Designing a minibinder against a Serratia azoreductase

The site on this FMN-dependent NADPH-azoreductase from Serratia poses a problem of mixed chemistry. Its helices, strands and loops present many charged and polar side chains, with a few nonpolar ones among them. A binder has to bury enough surface to hold on while paying for the water it strips from polar groups. The structures and binding effects described here came from computer models, and none is an experimental observation.

Target sequence: MNVAIVTGSHRKQSNSRNVANYIARQLQQKDHFVDTLELAEINLPLWDEDMETNEQKWSVLKTCHERLSKAEALIIVTPEWNGMAPPMLKNFLLLCEAEYVGHKPALLVSVSSGMGGAYPIHELRSSGYKNNHICYLPDHIIVRYANDTLSSPLPADDHEQLLRARIDYQLNLLLQYGAALSQVRASGAIDFEQFRYGM

Starting minibinder, 88 residues: GSESFEKFIEELGKNEPELLKEYKDFYPFEDDPWSMAAFFAARAHVTDPDSEKHKKYFRVLAKLYEEFKDELSDRQKEMLLEVIERYR

Predicted starting complex, target first:
Amino acid sequence: MNVAIVTGSHRKQSNSRNVANYIARQLQQKDHFVDTLELAEINLPLWDEDMETNEQKWSVLKTCHERLSKAEALIIVTPEWNGMAPPMLKNFLLLCEAEYVGHKPALLVSVSSGMGGAYPIHELRSSGYKNNHICYLPDHIIVRYANDTLSSPLPADDHEQLLRARIDYQLNLLLQYGAALSQVRASGAIDFEQFRYGM
Amino acid sequence: GSESFEKFIEELGKNEPELLKEYKDFYPFEDDPWSMAAFFAARAHVTDPDSEKHKKYFRVLAKLYEEFKDELSDRQKEMLLEVIERYR
């Protein structure tokens, strides 16, 4: 299965990148392909009214959409900064189109250097799906104390061992949702010609 | 084996040091031919087939497959061959 991981951190060396790479390696060990879209490296323009008239500025978005279209499942990795998801991740979701991401499952993963991480999950579940038709999974992952977590081949303690087991469980579910929602997309039930936009 | 794979890594580092850096940033731990082949297969799959970067990813993938296919499971071979046949 092809899985896309989107990381919303704008730092070159970040806990979000470490968590995304850990997840990517677990999926490869399950014999799946992973494309990691680092928004800090892609550097998407802010949403603007010139998207259809400024072809050069927006060419990077076309490449991003082509990469997403190949994925059968999504993983969105976000830090918590000041209780929020990062602006570039919100901009990415604003730029997503249903042709590329619609009716695909998404696992939310938040990353906190401390005890936080819940606020971005709530924020992203409340928005960022209406017109792109992403299907967020019922559960999510929160990686706390991220400076000291998922940084070695083996878990550092019992808390990390449990976290790794939760990640493995959610990845197995994501893959099942990916297979199931591929059947939804193939069913002929989706009508973007008449019902492109949500309510 | 691991000696053959270490030699492959050394040659990759001489010929394509940026590609090896990309891989080691992704997989900084002990790895195997499947891990590296899956990484480059994914990179080839998501890059423009006409780009120089895609062509480099594909060449490394093709070499890995030919040298190490006997170390791969039937499922791993099937997955890599799908990518190889798509972009050959």
């Amino acid at each position: 299965m092809n899985v896309a991981i989107v990381t919303g951190s704008h730092r070159k060396q970040s806990n979000s990148r470490n968590v995304a790479n850990y997840i990517a390696r677990q999926l490869q060990q399950k014999d799946h392909f992973v494309d990691t879209l680092e928004l800090a490296e892609i550097n998407l323009p802010l949403w603007d009214e010139d998207m259809e008239t400024n072809e050069q500025k927006w060419s990077v978005l076309k490449t991003c959409h082509e990469r997403l279209s190949k994925a059968e499942a999504l993983i969105i990795v976000t830090p918590e900064w000041n209780g929020m998801a990062p602006p570039m991740l919100k901009n990415f979701l604003l730029l997503c189109e249903a042709e590329y991401v619609g009716h695909k499952p998404a696992l939310l993963v938040s990353v906190s250097s401390g005890m936080g991480g819940a606020y971005p999950i709530h924020e992203l579940r409340s928005s960022g799906y209406k017109n792109n038709h992403i299907c967020y999974l019922p559960d999510h992952i929160i990686v706390r104390y991220a400076n000291d977590t998922l940084s070695s081949p083996l878990p550092a303690d019992d808390h990390e061992q449990l976290l790794r087991a939760r990640i493995d469980y959610q990845l197995n579910l994501l893959l099942q949702y990916g297979a199931a929602l591929s059947q939804v997309r193939a069913s002929g039930a989706i009508d973007f010609e008449q019902f492109r936009y949500g309510m | 084996g691991s000696e053959s794979f270490e030699k492959f890594i050394e040659e990759l580092g001489k010929n394509e040091p940026e590609l090896l850096k990309e891989y080691k940033d992704f997989y900084p731990f002990e790895d195997d031919p499947w891990s590296m082949a899956a990484f480059f297969a994914a990179r080839a799959h998501v890059t423009d087939p006409d780009s120089e970067k895609h062509k480099k990813y594909f060449r490394v993938l093709a070499k890995l497959y030919e040298e190490f296919k006997d170390e791969l499971s039937d499922r791993q071979k099937e997955m890599l061959l799908e990518v190889i046949e798509r972009y050959r």

The starting binder was the initial running best, although the model could not place it reliably on the target. The first design made the substitution M79->Y in the binder's fifth helix, where the methionine had no dependable contacts. A loss was predicted. Placement stayed uncertain, so no contact could account for it, and M79 was kept.

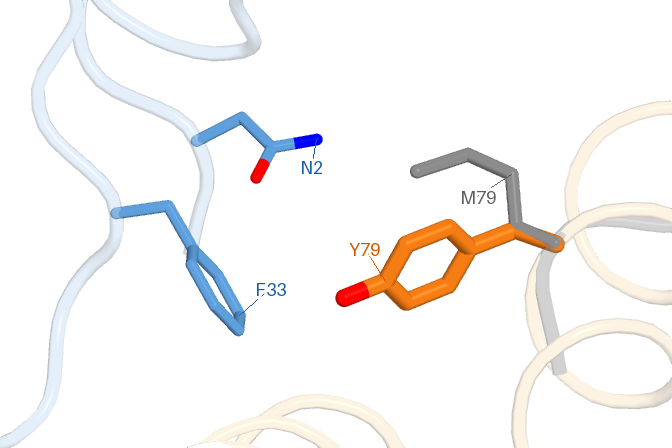
M79->Y near target N2 and F33, with the old binder laid onto the new pose; close-ups show the old side chain in gray, the new in orange and target residues in blue. The close-ups each come from a single predicted structure, whose polar contacts are dashed; the discussion ignores those that don't recur across predictions.

A42->P replaced an alanine in the binder's third helix, likewise without a known partner. This brought a predicted loss. The pose remained unresolved, but proline lacks the backbone NH that a helix needs and may have distorted this one.

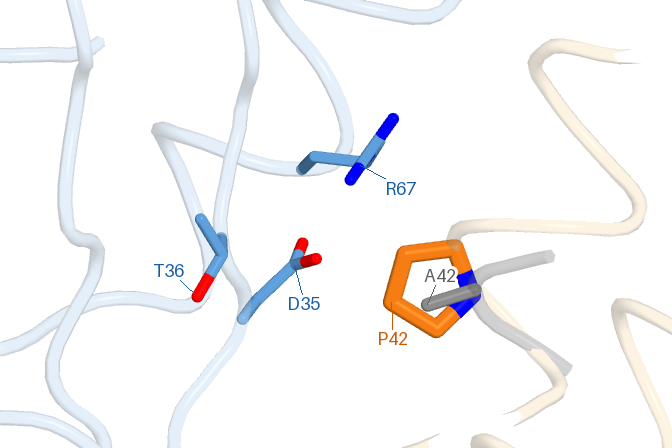
A42->P with target D35, T36 and R67, the old binder laid onto the new pose.

In the binder's second helix, D25->G removed an aspartate whose contacts could not yet be assigned. Predicted binding fell. There was still no trustworthy pose, though losing a charge or loosening the helix could each have contributed.

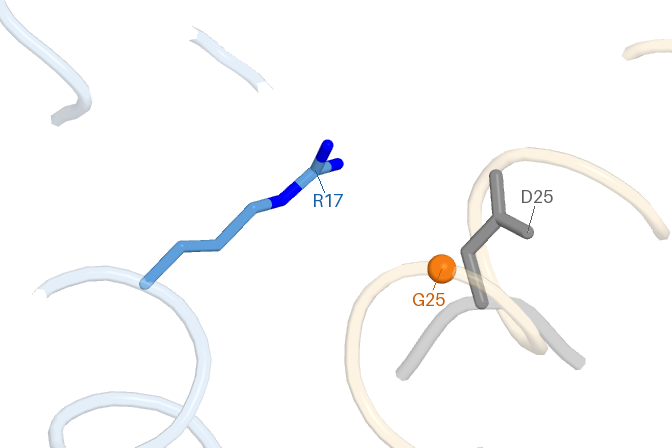
D25->G with target R17.

R75->K exchanged one positive side chain for another in the binder's fifth helix, where the arginine had no established contact. The result was a predicted loss. With the complex still ill defined, the cause was unclear.

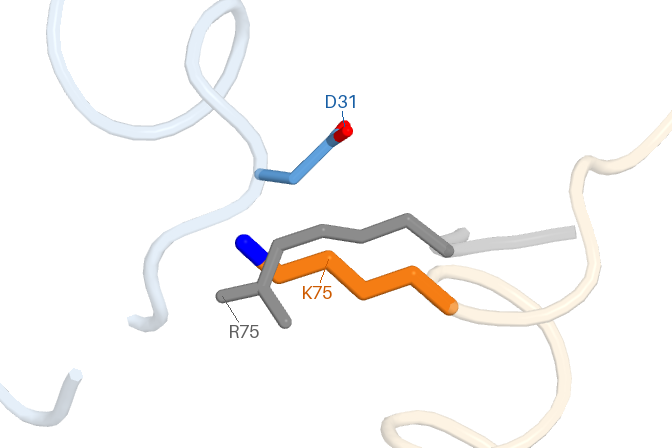
R75->K with target D31.

Y27->N changed a binder loop tyrosine that also had no assignable partner. The predicted gain was large, and this became the running best. The binder now had a definite pose, with N27 resting against target R25. Asparagine is smaller and suits tight turns, so it may have let the loop settle against the target; the contact alone hardly explained so much.

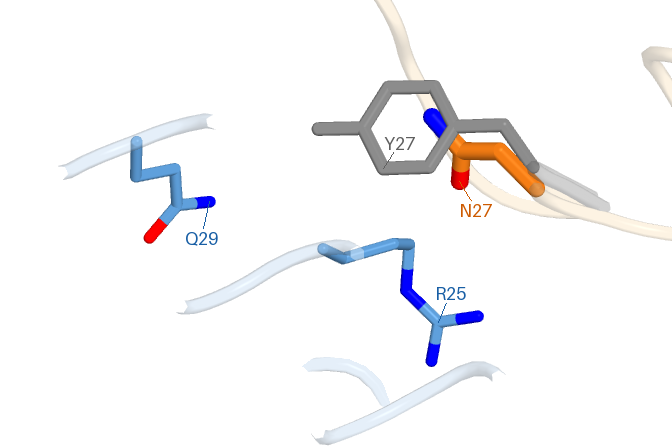
Y27->N with target R25 and Q29.

On this background, M79->S shortened a binder methionine that lay against target D31, H32 and F33. A large predicted loss followed. Serine made no lasting contact, and neighboring binder L80 also lost its hold on F33. Since tyrosine had fared poorly in the starting binder too, the position seemed to suit a long, flexible, nonpolar chain more than bulk as such.

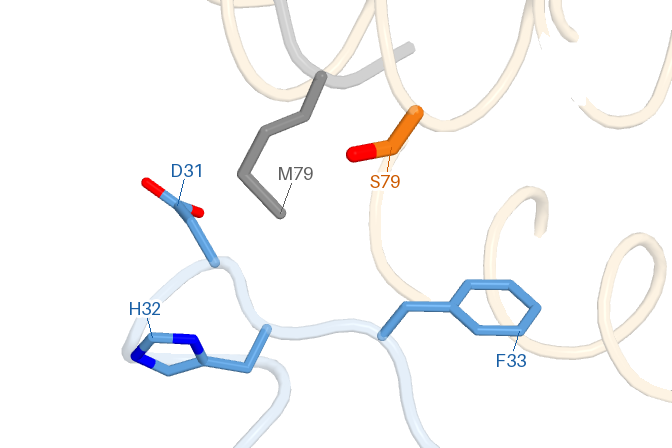
M79->S with target D31, H32 and F33.

A42->L enlarged the binder alanine, which in the running best only grazed target V34. The model predicted a large loss. It could no longer place the binder with confidence, perhaps because the branched leucine did not fit the space.

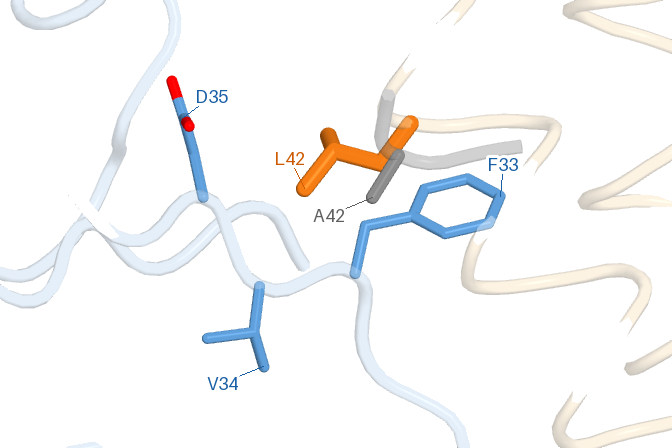
A42->L with target F33, V34 and D35.

A42->G instead removed the methyl group from that lightly touching alanine. This came out as a predicted loss. Glycine still brushed V34, so the contacts said little; its poor helix propensity and smaller surface were plausible causes.

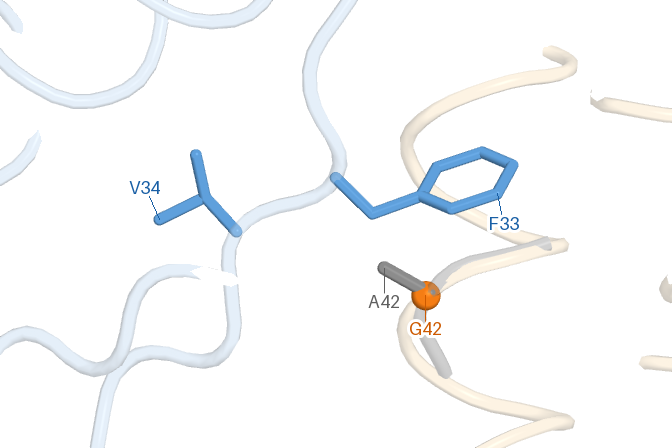
A42->G with target F33 and V34.

A42->M put a longer side chain in place of the same alanine beside target V34. It gave a large predicted gain and became the running best, carrying N27 with it. M42 spread across target N2, F33, V34 and D35, all strand residues. Methionine and leucine are similar in size, so shape probably separated them: an unbranched chain could bend along a surface that a forked one could not follow and that alanine and glycine scarcely reached.

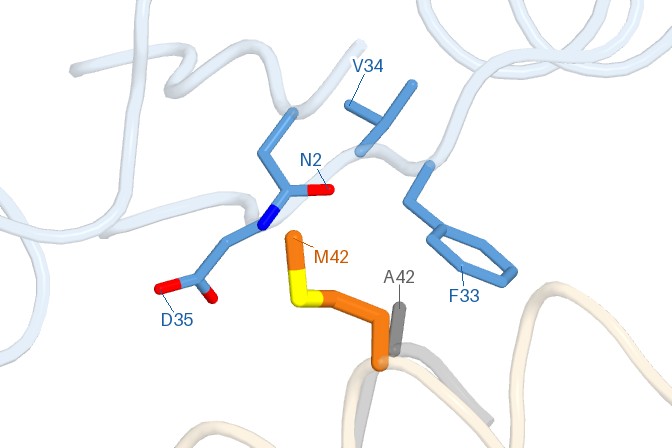
A42->M with target N2, F33, V34 and D35.

S35->N altered a serine in the binder's third helix that hydrogen-bonded to target Q29. Predicted binding was essentially unchanged, and the serine stayed. N35 made a backbone hydrogen bond with target Q28 instead, apparently trading one polar contact for another of similar worth.

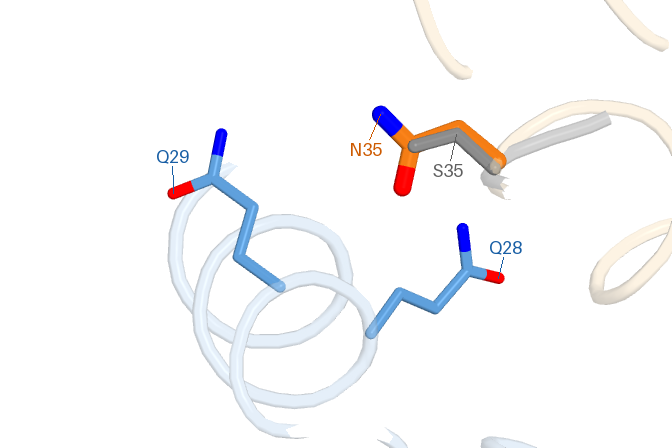
S35->N with target Q28 and Q29.

F26->D replaced a phenylalanine in the binder's second helix that lay against target N21, A24, R25 and Q28 and made a backbone hydrogen bond with R25. The outcome was a large predicted loss. In the new pose, D26 sat near the like charge of target E41. Binder N27 lost target R25 and binder F29 lost target S152 and P153, although binder V46 picked up target K70. Removing nonpolar surface and adding repulsion probably both hurt.

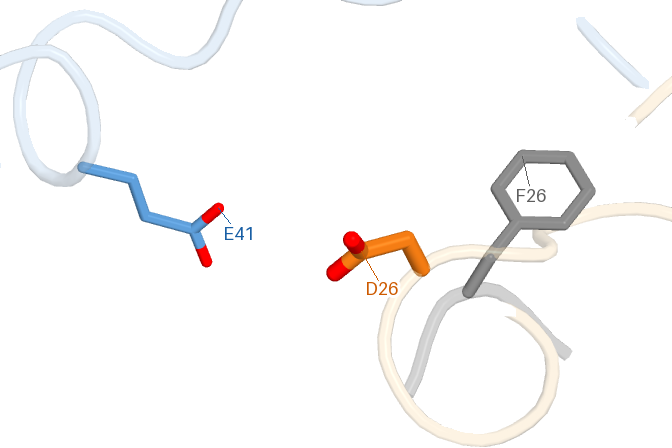
F26->D with target E41, the old binder laid onto the new pose.

A38->H changed an alanine in the binder's third helix that was tucked against target Q28 and F33. For this design the predicted loss was large. Yet histidine touched Q28, F33 and V34 and hydrogen-bonded to Q28 and the backbone of target H32 and V34, while binder F29 gained target S151. Binder A41 and L80, however, both lost F33. The ring probably wedged the surfaces apart, and its hydrogen bonds did not repay the lost packing.

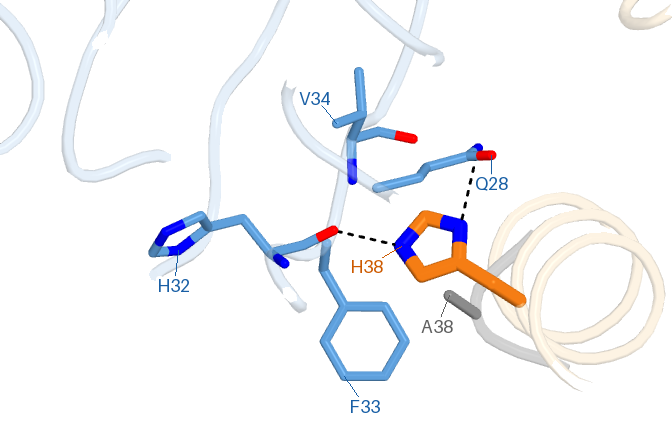
A38->H with target Q28, H32, F33 and V34.

Near the end of the binder's fifth helix, Y87->D replaced a tyrosine that just reached target K70. A predicted loss resulted. Despite its complementary charge, aspartate formed no persistent contact with the lysine or any other target residue. It may have been too short, or the tyrosine may have supported the binder's own fold.

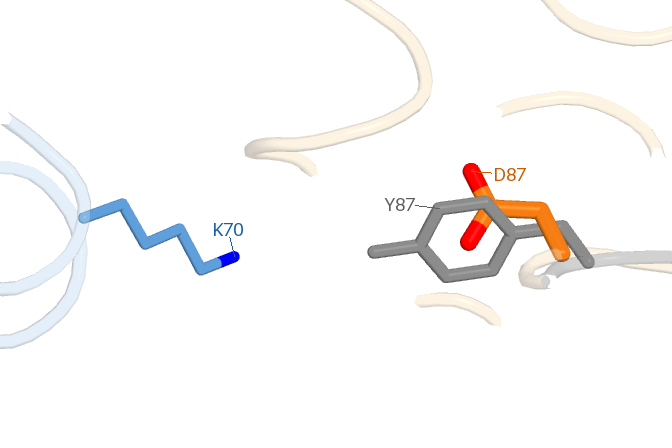
Y87->D with target K70.

F26->I returned to the binder phenylalanine covering target N21, A24, R25 and Q28. Here the model predicted a gain, and I26 joined N27 and M42 in the running best. Isoleucine packed only on N21 and kept the backbone hydrogen bond with R25. Binder N27 left R25 to hydrogen-bond with Q28, binder P28 moved against R25, and binder A38 lost Q28. Unlike aspartate, isoleucine kept the position nonpolar, and its smaller size may have let the adjoining loop seat better.

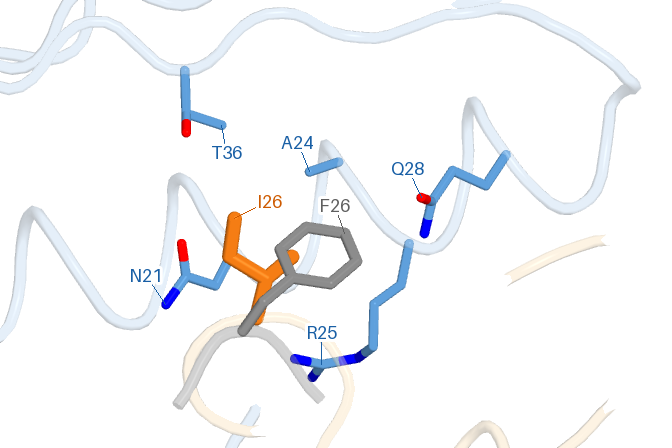
F26->I with target N21, A24, R25, Q28 and T36.

E30->I replaced a binder loop glutamate with no regular target partner. The prediction hardly moved, so E30 was retained. I30 lay against target R25 and Q29, but binder F29 lost R25, suggesting that one contact had simply displaced another.

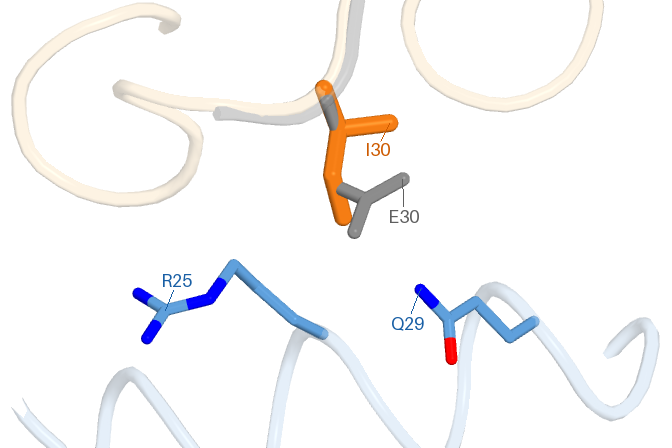
E30->I with target R25 and Q29.

S35->A removed the hydroxyl from the binder serine, which by now only skimmed target Q28. Neither gain nor loss was predicted, and the running best stood. Alanine touched Q28 just as lightly. Together with the asparagine result, this suggested that the hydroxyl contributed little.

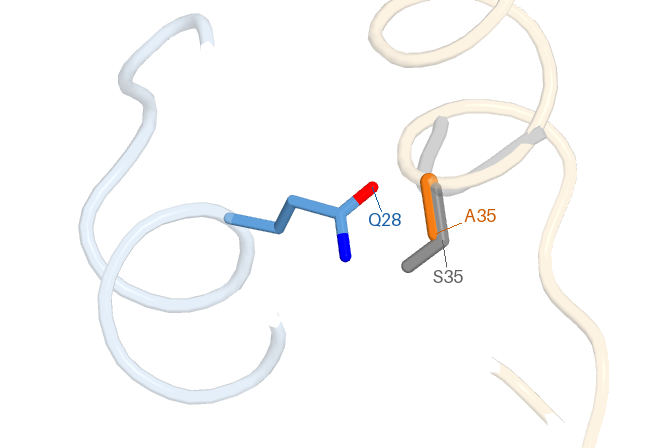
S35->A with target Q28.

The best design overall carried Y27->N, A42->M and F26->I. It showed a large predicted gain over the start and a confidently modelled interface.

Final sequence: GSESFEKFIEELGKNEPELLKEYKDINPFEDDPWSMAAFFAMRAHVTDPDSEKHKKYFRVLAKLYEEFKDELSDRQKEMLLEVIERYR

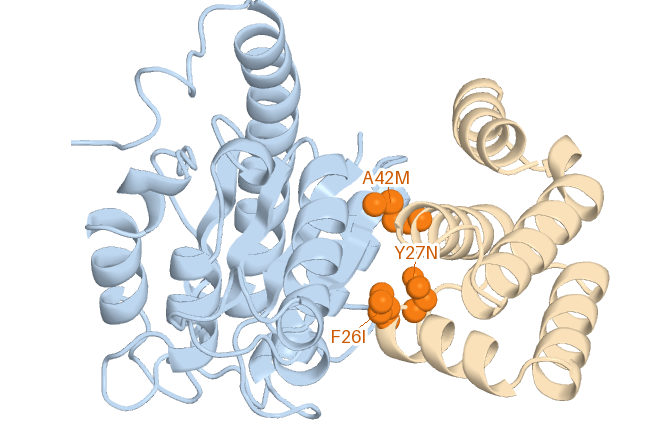
The final complex, with the target in pale blue, the binder in pale orange and the side chains that differ from the start as orange spheres.

The predictions favor a binder that surrounds target F33 with close nonpolar packing, supplied here by W34, A38, A41, M42, M79, L80 and V83. They favor flexible methionines at binder positions 42 and 79 and a small residue at 38. Around that core, binder W34 and Q76 hydrogen-bonded to target D31, while binder H45 met target K70 and V46 met target D35 and R67, though these positions were not varied.

Along the target helix running from R17 to Q28, the predictions favor a compact nonpolar residue at binder position 26 and asparagine over tyrosine at 27. Binder D25 formed a salt bridge with R17, P28 and F29 covered target R25, and F29 also reached target S152 and P153. Binder positions 30 and 35 tolerated the substitutions tried.

The predictions argue against aspartate at binder positions 26 and 87, leucine, glycine or proline at 42, histidine at 38, and serine or tyrosine at 79. Glycine at 25 and lysine at 75 were also disfavored, though tested only before the binder had a clear pose. Above all, they disfavor adding polar contacts at the expense of the packing around target F33.